The site on ribosome-binding factor A from Allomeiothermus silvanus poses a problem of mixed chemistry. A helix presents small and aromatic side chains, a loop carries an aspartate, and nearby strand residues offer both hydrophobic surface and positive charge. The binder is a 113-residue nanobody. All structures and binding outcomes here come from prediction, not measurement.

Target sequence: MGRSKLHLESQIVRTLAEVLHDLEDPRVPPFVGVERVDVAPDLANAVVYVGLEPDSPAFAVLHHARRYIQDELAQRMRLRRIPRLKFVASEAAPAARRCRYSTNPGEKP

Starting nanobody: EVQLVESGGGVVQPGGSLRLSCVASRITFGTAPMAWYRQTPGNQRDWLATIVDTEVIGYADSVKGRFTVSRDNAKNTVYLQMNSLRPEDTALYYCRDLTNDYWGQGTLVTVSS

The two are predicted to dock like this:
Amino acid sequence: MGRSKLHLESQIVRTLAEVLHDLEDPRVPPFVGVERVDVAPDLANAVVYVGLEPDSPAFAVLHHARRYIQDELAQRMRLRRIPRLKFVASEAAPAARRCRYSTNPGEKP
Amino acid sequence: EVQLVESGGGVVQPGGSLRLSCVASRITFGTAPMAWYRQTPGNQRDWLATIVDTEVIGYADSVKGRFTVSRDNAKNTVYLQMNSLRPEDTALYYCRDLTNDYWGQGTLVTVSS
């Protein structure tokens, strides 16, 4: 019973990773990953766990491009319904260890 | 020029609640990502929560389930509802505009018996 849902979620992960990679916005890091997708049973909504720091400005880009990303997903996967995507920071992302990127002028948070 | 002003801090007993506000004094936030942080003396600012438009991106594990971020774009205001407060939540709380990298001045929260 859960096998087809897990298969679908895995296929969405791979397809979204490709779509996000193809975005041409300097605020989106190259190689941004999709770590997990939780799809509702009726395929109306999906939560996308993205490998971005939780205070990354890239989330605004994803929010603004949501319709485009959804259309690309539907086209590439031939989905019966286009789920509404909600982008959230992955729990695996090291929010407390943001030392590779300084987001504060002159000082790390 | 955007100015961010935090308010709502104060002294509260453990288990208590406070609601912080962050008001922009100029142009609307639009859909700009906004975040809350806190800082104790001698330490780096710790990220707590991020919101884009009215959608929550995430919460730090230390506050998940106890704090709620929300946004009222008509008032150019972002809120942090803090419940079940603990002494370790004592800190100076900041809001931040993640697009323009503006910080507020902070509002002090003290949780003490």

Numbering runs sequentially along each chain, not by an antibody scheme. At the start, the binder's CDR1 meets the target helix at A60, H63 and H64, while CDR2 spans that helix and the strand. Binder framework residues Y37 and W47 join CDR3 around target D55. Each variant is made from the best design so far, the parent, and its changes are kept only if it improves on that parent.

## Variant 1: D53→H

Binder D53, in CDR2, rests against target H63. With D53→H, predicted engagement with the target fades sharply. No reliable pose emerges, but the loss of negative charge beside a histidine- and arginine-bearing helix is a plausible cause.

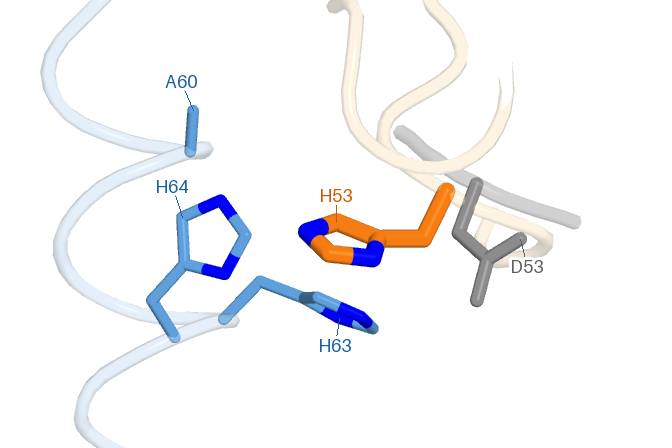
D53→H laid onto the parent's pose near target A60, H63 and H64, with the old side chain gray, the new one orange and target residues blue. Dashes in these pictures mark polar contacts in a single prediction; the text counts only contacts that most of the models share.

## Variant 2: V52→F, V56→G, R96→Y, L98→M

Binder V52 sits against target F59, A60 and H63, and V56 grazes the target strand. In CDR3, R96 forms a salt bridge with target D55, which L98 also contacts. Engineered into the parent, these changes are predicted to loosen binding greatly. The complex cannot be modelled with confidence. Crowding at the helix and the missing charge pair are both candidates.

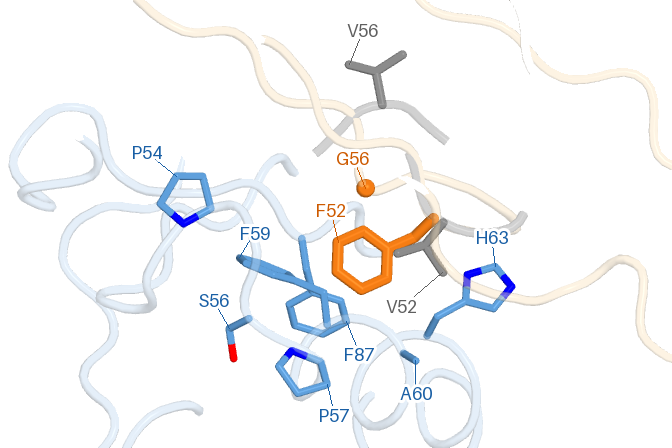
V52→F and V56→G laid onto the parent's pose, with target F59, A60, H63 and F87.

## Variant 3: G30→S, P33→A, D53→E, L98→I

In CDR1, G30 has no stable contact and P33 lies against target A60. Binder D53 and L98 meet target H63 and D55, respectively. The binder bearing these changes is predicted to engage far more tightly, and it becomes the parent.

The pose shifts. Binder E53 adds a hydrogen bond to target H63, and I98 covers target P57 as well as D55. Binder S30 stays free, A33 only brushes target A60, and T31 lets go of target H64. The longer acid and reshaped hydrophobic side chain may fit better, though no single change can take the credit.

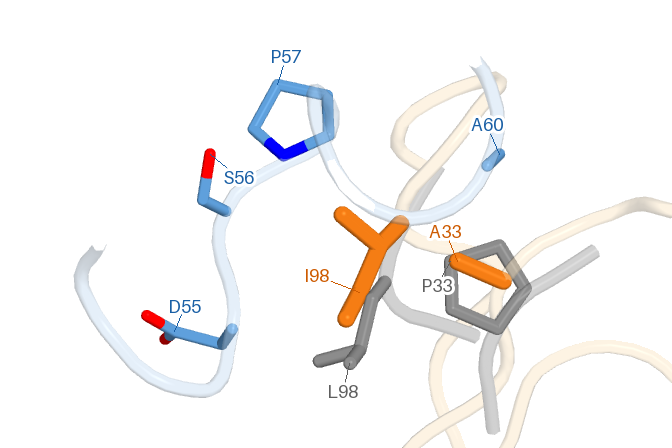
L98→I and P33→A with target D55, S56, P57 and A60.

## Variant 4: G58→T

Binder G58, in CDR2, makes no lasting target contact. Predicted binding by the G58→T variant trails the parent's by a wide margin. The threonine skims target P54 and A89, and the binder moves. CDR2 gains hydrogen bonds to target H63, H64 and K86, but binder E55 loses its salt bridge to target R84, and I57 loses its contact with target V88 and backbone bond to A89. Glycine may allow a close approach that a side chain disturbs.

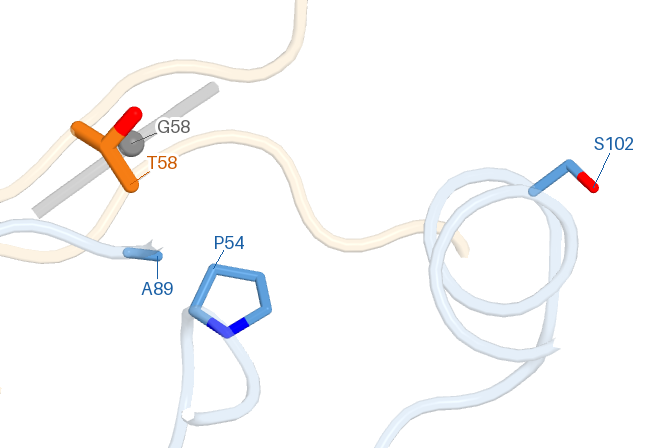
G58→T with target P54, A89 and S102.

## Variant 5: T31→V, A33→P, Y59→K, R96→W

Binder T31 and A33 lightly touch target A60, Y59 has no regular partner, and R96 pairs with target D55. This variant's engagement likely falls steeply. Its placement is uncertain, though tryptophan cannot supply arginine's charge, which may explain part of the loss.

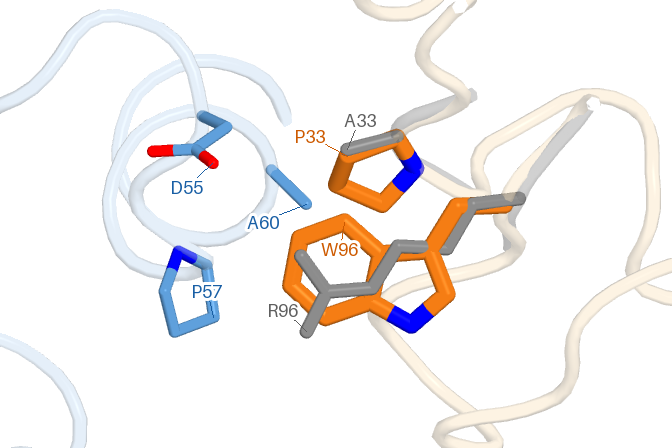
R96→W and A33→P laid onto the parent's pose, with target D55, P57 and A60.

## Variant 6: I57→L

Binder I57, in CDR2, nestles against target F59, V88 and A89, and shares a backbone hydrogen bond with A89. Introduced into the parent, I57→L is expected to weaken binding severely. In the shifted pose, leucine retains only target F59, which binder V52 no longer reaches. Since the two side chains are isomers, shape appears to matter beyond hydrophobicity: isoleucine's branching may suit both the surface and an extended backbone.

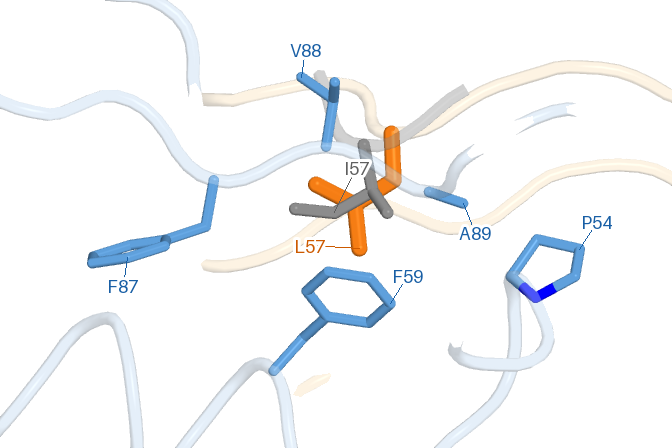
I57→L with target F59, F87, V88 and A89.

## Variant 7: T50→Y, E53→S, I57→W, T99→R

Binder T50 hydrogen-bonds to the backbone of target P54, and E53 to target H63. Binder I57 holds the target strand, while T99, in CDR3, grazes target A60. The binder bearing these changes is predicted to engage far less tightly. No dependable pose results. The large rings may not fit, and serine lacks glutamate's reach and charge.

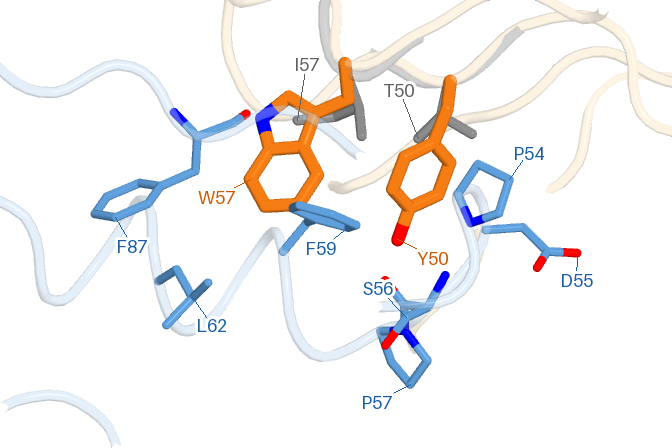
I57→W and T50→Y laid onto the parent's pose, with target P54, D55, F59 and F87.

## Variant 8: A33→S, T50→V, E55→R, I57→N

Binder E55 forms salt bridges with target R66 and R84 and leans on H63 and K86. Binder A33, T50 and I57 meet the target's helix, loop and strand, respectively. Computed binding falls far behind the parent's, with no settled pose. Arginine probably repels the basic patch, while valine removes a bonding hydroxyl and asparagine puts a polar group against hydrophobic surface.

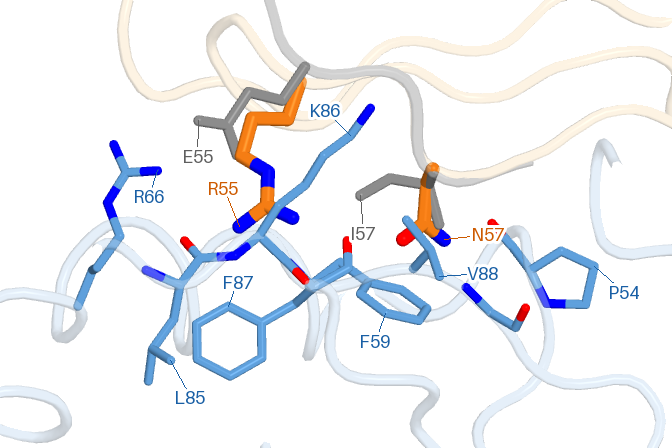
I57→N and E55→R laid onto the parent's pose, with target F59, R66, K86 and V88.

## Variant 9: T31→Y, V52→Y, T54→K, I98→L

Binder T31 brushes the target helix and V52 sits firmly against it. Binder T54 has no stable contact, and I98 covers target D55 and P57. Engagement likely drops a long way. The model offers no trustworthy arrangement, but tyrosine may be too large for valine's place on the helix.

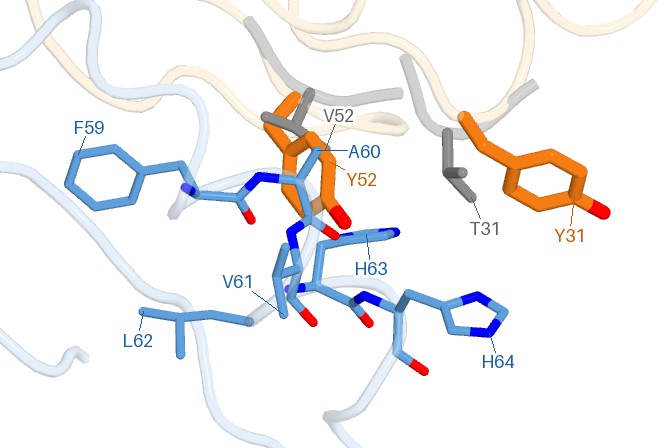
V52→Y and T31→Y laid onto the parent's pose, with target F59, A60, H63 and H64.

## Variant 10: V52→N

Binder V52 contacts target F59, A60 and H63. Built into the parent, V52→N greatly loosens predicted binding and leaves the pose unresolved. Asparagine is close to valine in size, so this patch seems to need nonpolar character as well as a compact shape.

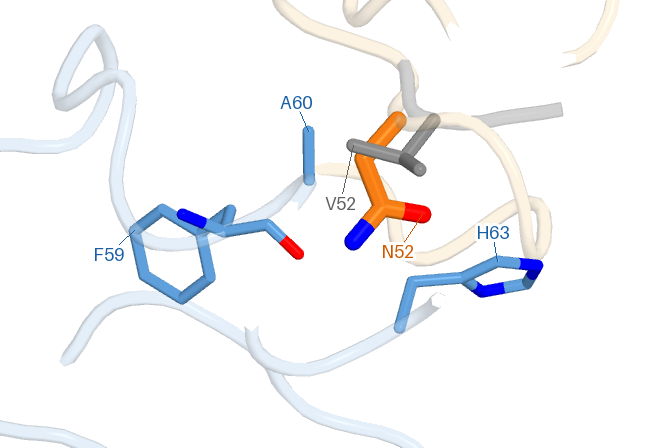
V52→N laid onto the parent's pose, with target F59, A60 and H63.

## Variant 11: A33→Q, I57→F, G58→P, Y59→V

Binder A33 skims target A60, and I57 pairs with the target strand. Binder G58 and Y59 lack steady contacts. The resulting binder is expected to engage much less tightly than the parent. It has no convincing pose. Phenylalanine may fit poorly, and proline may distort the backbone next to the bond with target A89.

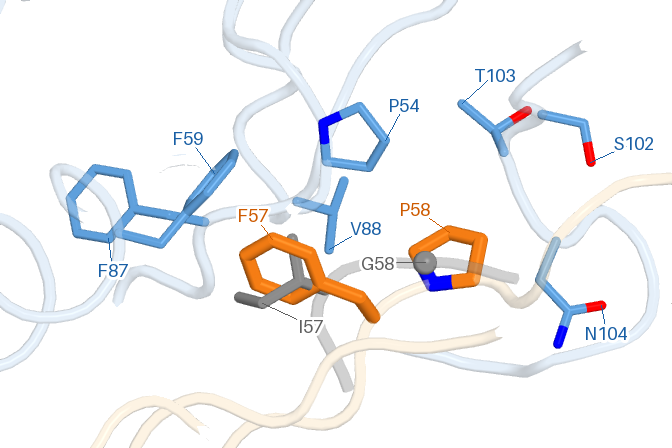
I57→F and G58→P laid onto the parent's pose, with target P54, F59, F87 and V88.

## Variant 12: V56→Q, Y59→F, R96→Y, I98→L

Binder V56 grazes target K86 and V88, while binder Y59 has no consistent partner. Binder R96 and I98 both meet target D55. Modelled binding lags far behind the parent's, and no clear pose forms. Losing the salt bridge is again a reasonable suspect, though the accompanying changes may contribute.

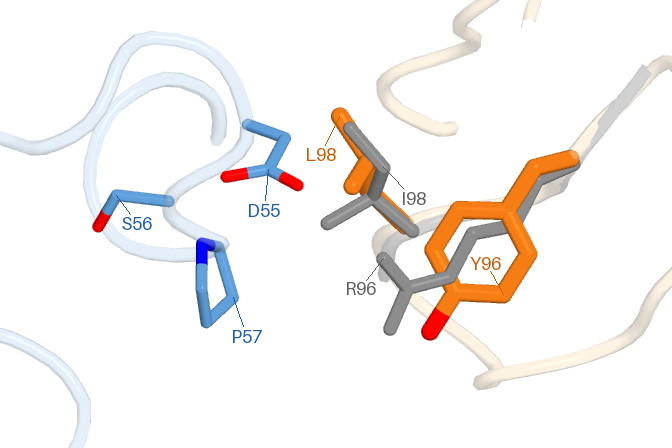
I98→L and R96→Y laid onto the parent's pose, with target D55, S56 and P57.

## Variant 13: T31→L

Binder T31 makes only glancing contact with target A60. With T31→L, engagement likely remains steady, and the parent keeps threonine. The pose shifts and leucine finds no stable partner, suggesting that this position now contributes little.

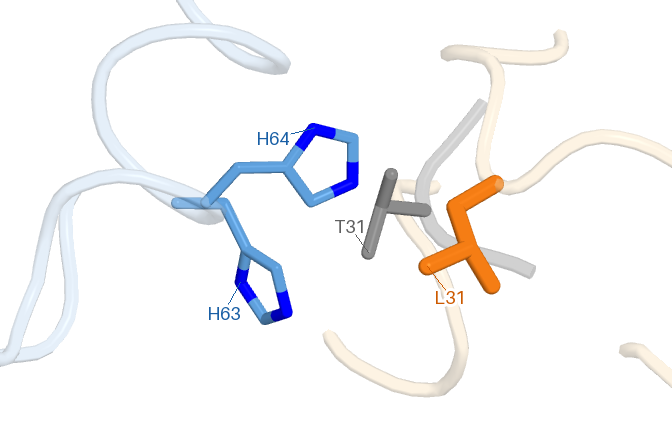
T31→L with target H63 and H64.

## Variant 14: T31→I, E53→V, E55→Y, I98→T

Binder T31 grazes target A60, E53 bonds to target H63, E55 pairs with target R66 and R84, and I98 lies on target D55 and P57. Together, the changes are predicted to loosen binding greatly.

In a shifted pose, binder Y55 lies along target K86, F87 and V88 and bonds to the F87 backbone, but the salt bridges are gone. Binder V53 and T98 make only faint contacts, I31 has no steady one, and T99 takes over target A60 from V52. The new contacts apparently cannot repay the lost charge pairing and packing.

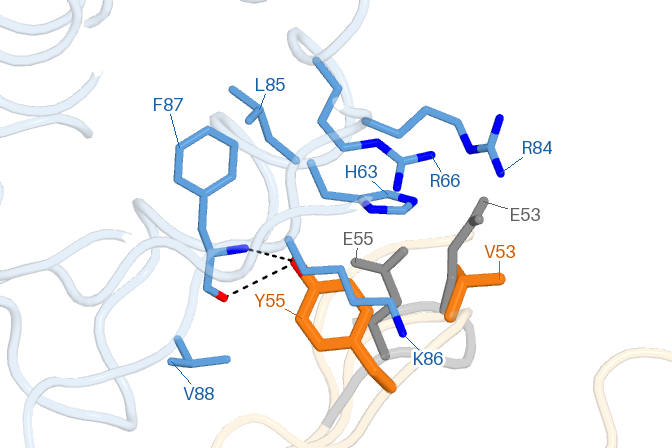
E55→Y and E53→V with target H63, R66, R84, K86 and F87.

## Variant 15: T99→V

Binder T99 just reaches target A60. The binder bearing T99→V is predicted to engage more tightly, and it becomes the parent. The pose shifts, and valine lightly touches target R27, P57 and A60. A methyl in place of a hydroxyl may suit the proline and alanine, but such slight contacts do not fully explain the gain.

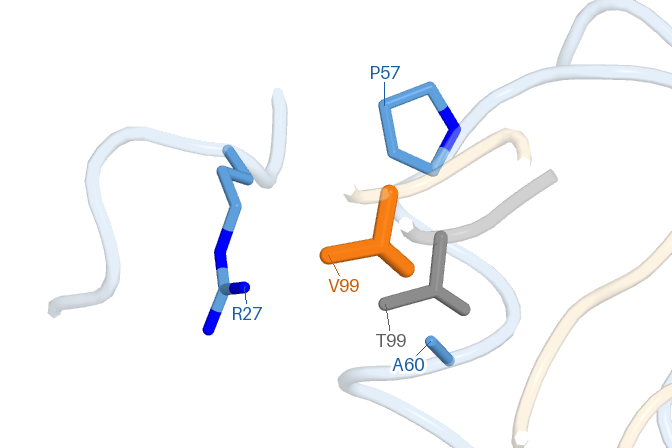
T99→V with target R27, P57 and A60.

## Variant 16: I57→V, R96→Y, I98→R, V99→T

Binder I57 holds the target strand, R96 and I98 meet target D55, and V99 brushes the start of the target helix. Predicted binding falls far short of the parent's, with no credible pose. Arginine at binder position 98 does not rescue this combination, which probably weakens contact with both loop and strand.

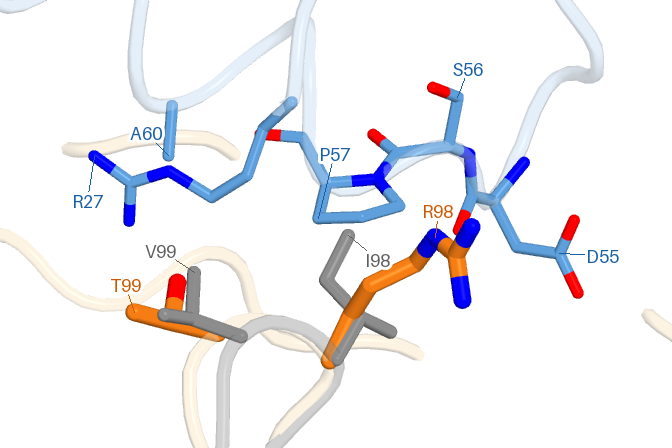
I98→R and V99→T laid onto the parent's pose, with target R27, D55, P57 and A60.

## Variant 17: V52→I, E53→D, T54→D, N100→G

Binder V52 rests on target F59, A60 and H63, and E53 now contacts H63 without a hydrogen bond. Binder T54 and N100 have no steady partners. Engagement likely fades, and the parent stands. The pose shifts, yet binder I52 keeps valine's partners and D53 hydrogen-bonds to target H63, so the contacts do not explain the decline.

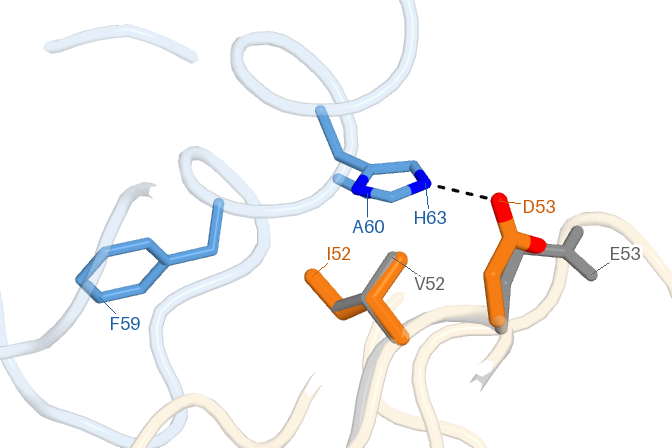
V52→I and E53→D, with the parent laid onto the variant's pose beside target F59, A60 and H63.

## What the predictions favor

The best design is variant 15, which carries G30→S, P33→A, D53→E, L98→I and T99→V. It is predicted to bind far better than the starting nanobody, with a confidently modelled interface.

Final sequence: EVQLVESGGGVVQPGGSLRLSCVASRITFSTAAMAWYRQTPGNQRDWLATIVETEVIGYADSVKGRFTVSRDNAKNTVYLQMNSLRPEDTALYYCRDIVNDYWGQGTLVTVSS

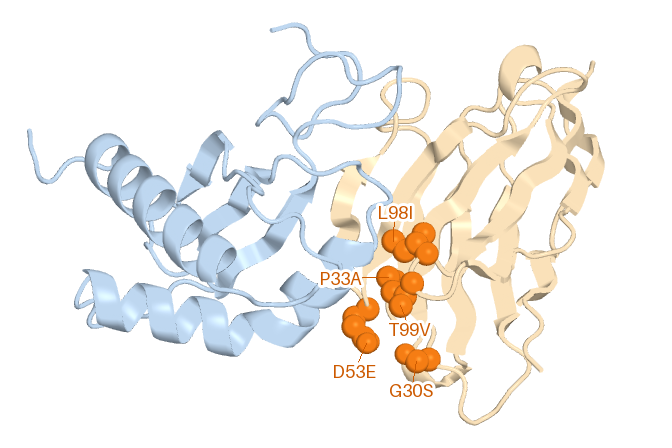
The whole final complex, with the target pale blue, the binder pale orange and side chains that differ from the start as orange spheres.

The predictions favor a closely fitted hydrophobic centre in CDR2: compact, nonpolar V52 against the target helix, I57 against target F59, V88 and A89, and glycine beside it at 58. Single changes support each of these, and even leucine is a poor substitute at 57.

Around that centre, they favor complementary polar groups. Binder E53 sits by target H63, binder E55 pairs with target R66 and R84, and binder R96 pairs with target D55. Binder Y37, W47 and T50 supply hydroxyls and aromatic surface to the target loop, while branched, nonpolar I98 and V99 lie by target P57. The case for binder T50, E55, R96 and I98 rests on contacts and combined changes, and Y37 and W47 are untested.

The changes to avoid are aromatic or polar side chains at binder positions 52 and 57, replacement of G58, and loss of charge at 53, 55 or 96. Position 31 tolerates leucine, and the one isolated predicted gain comes from a small, shape-preserving move toward hydrophobicity at 99.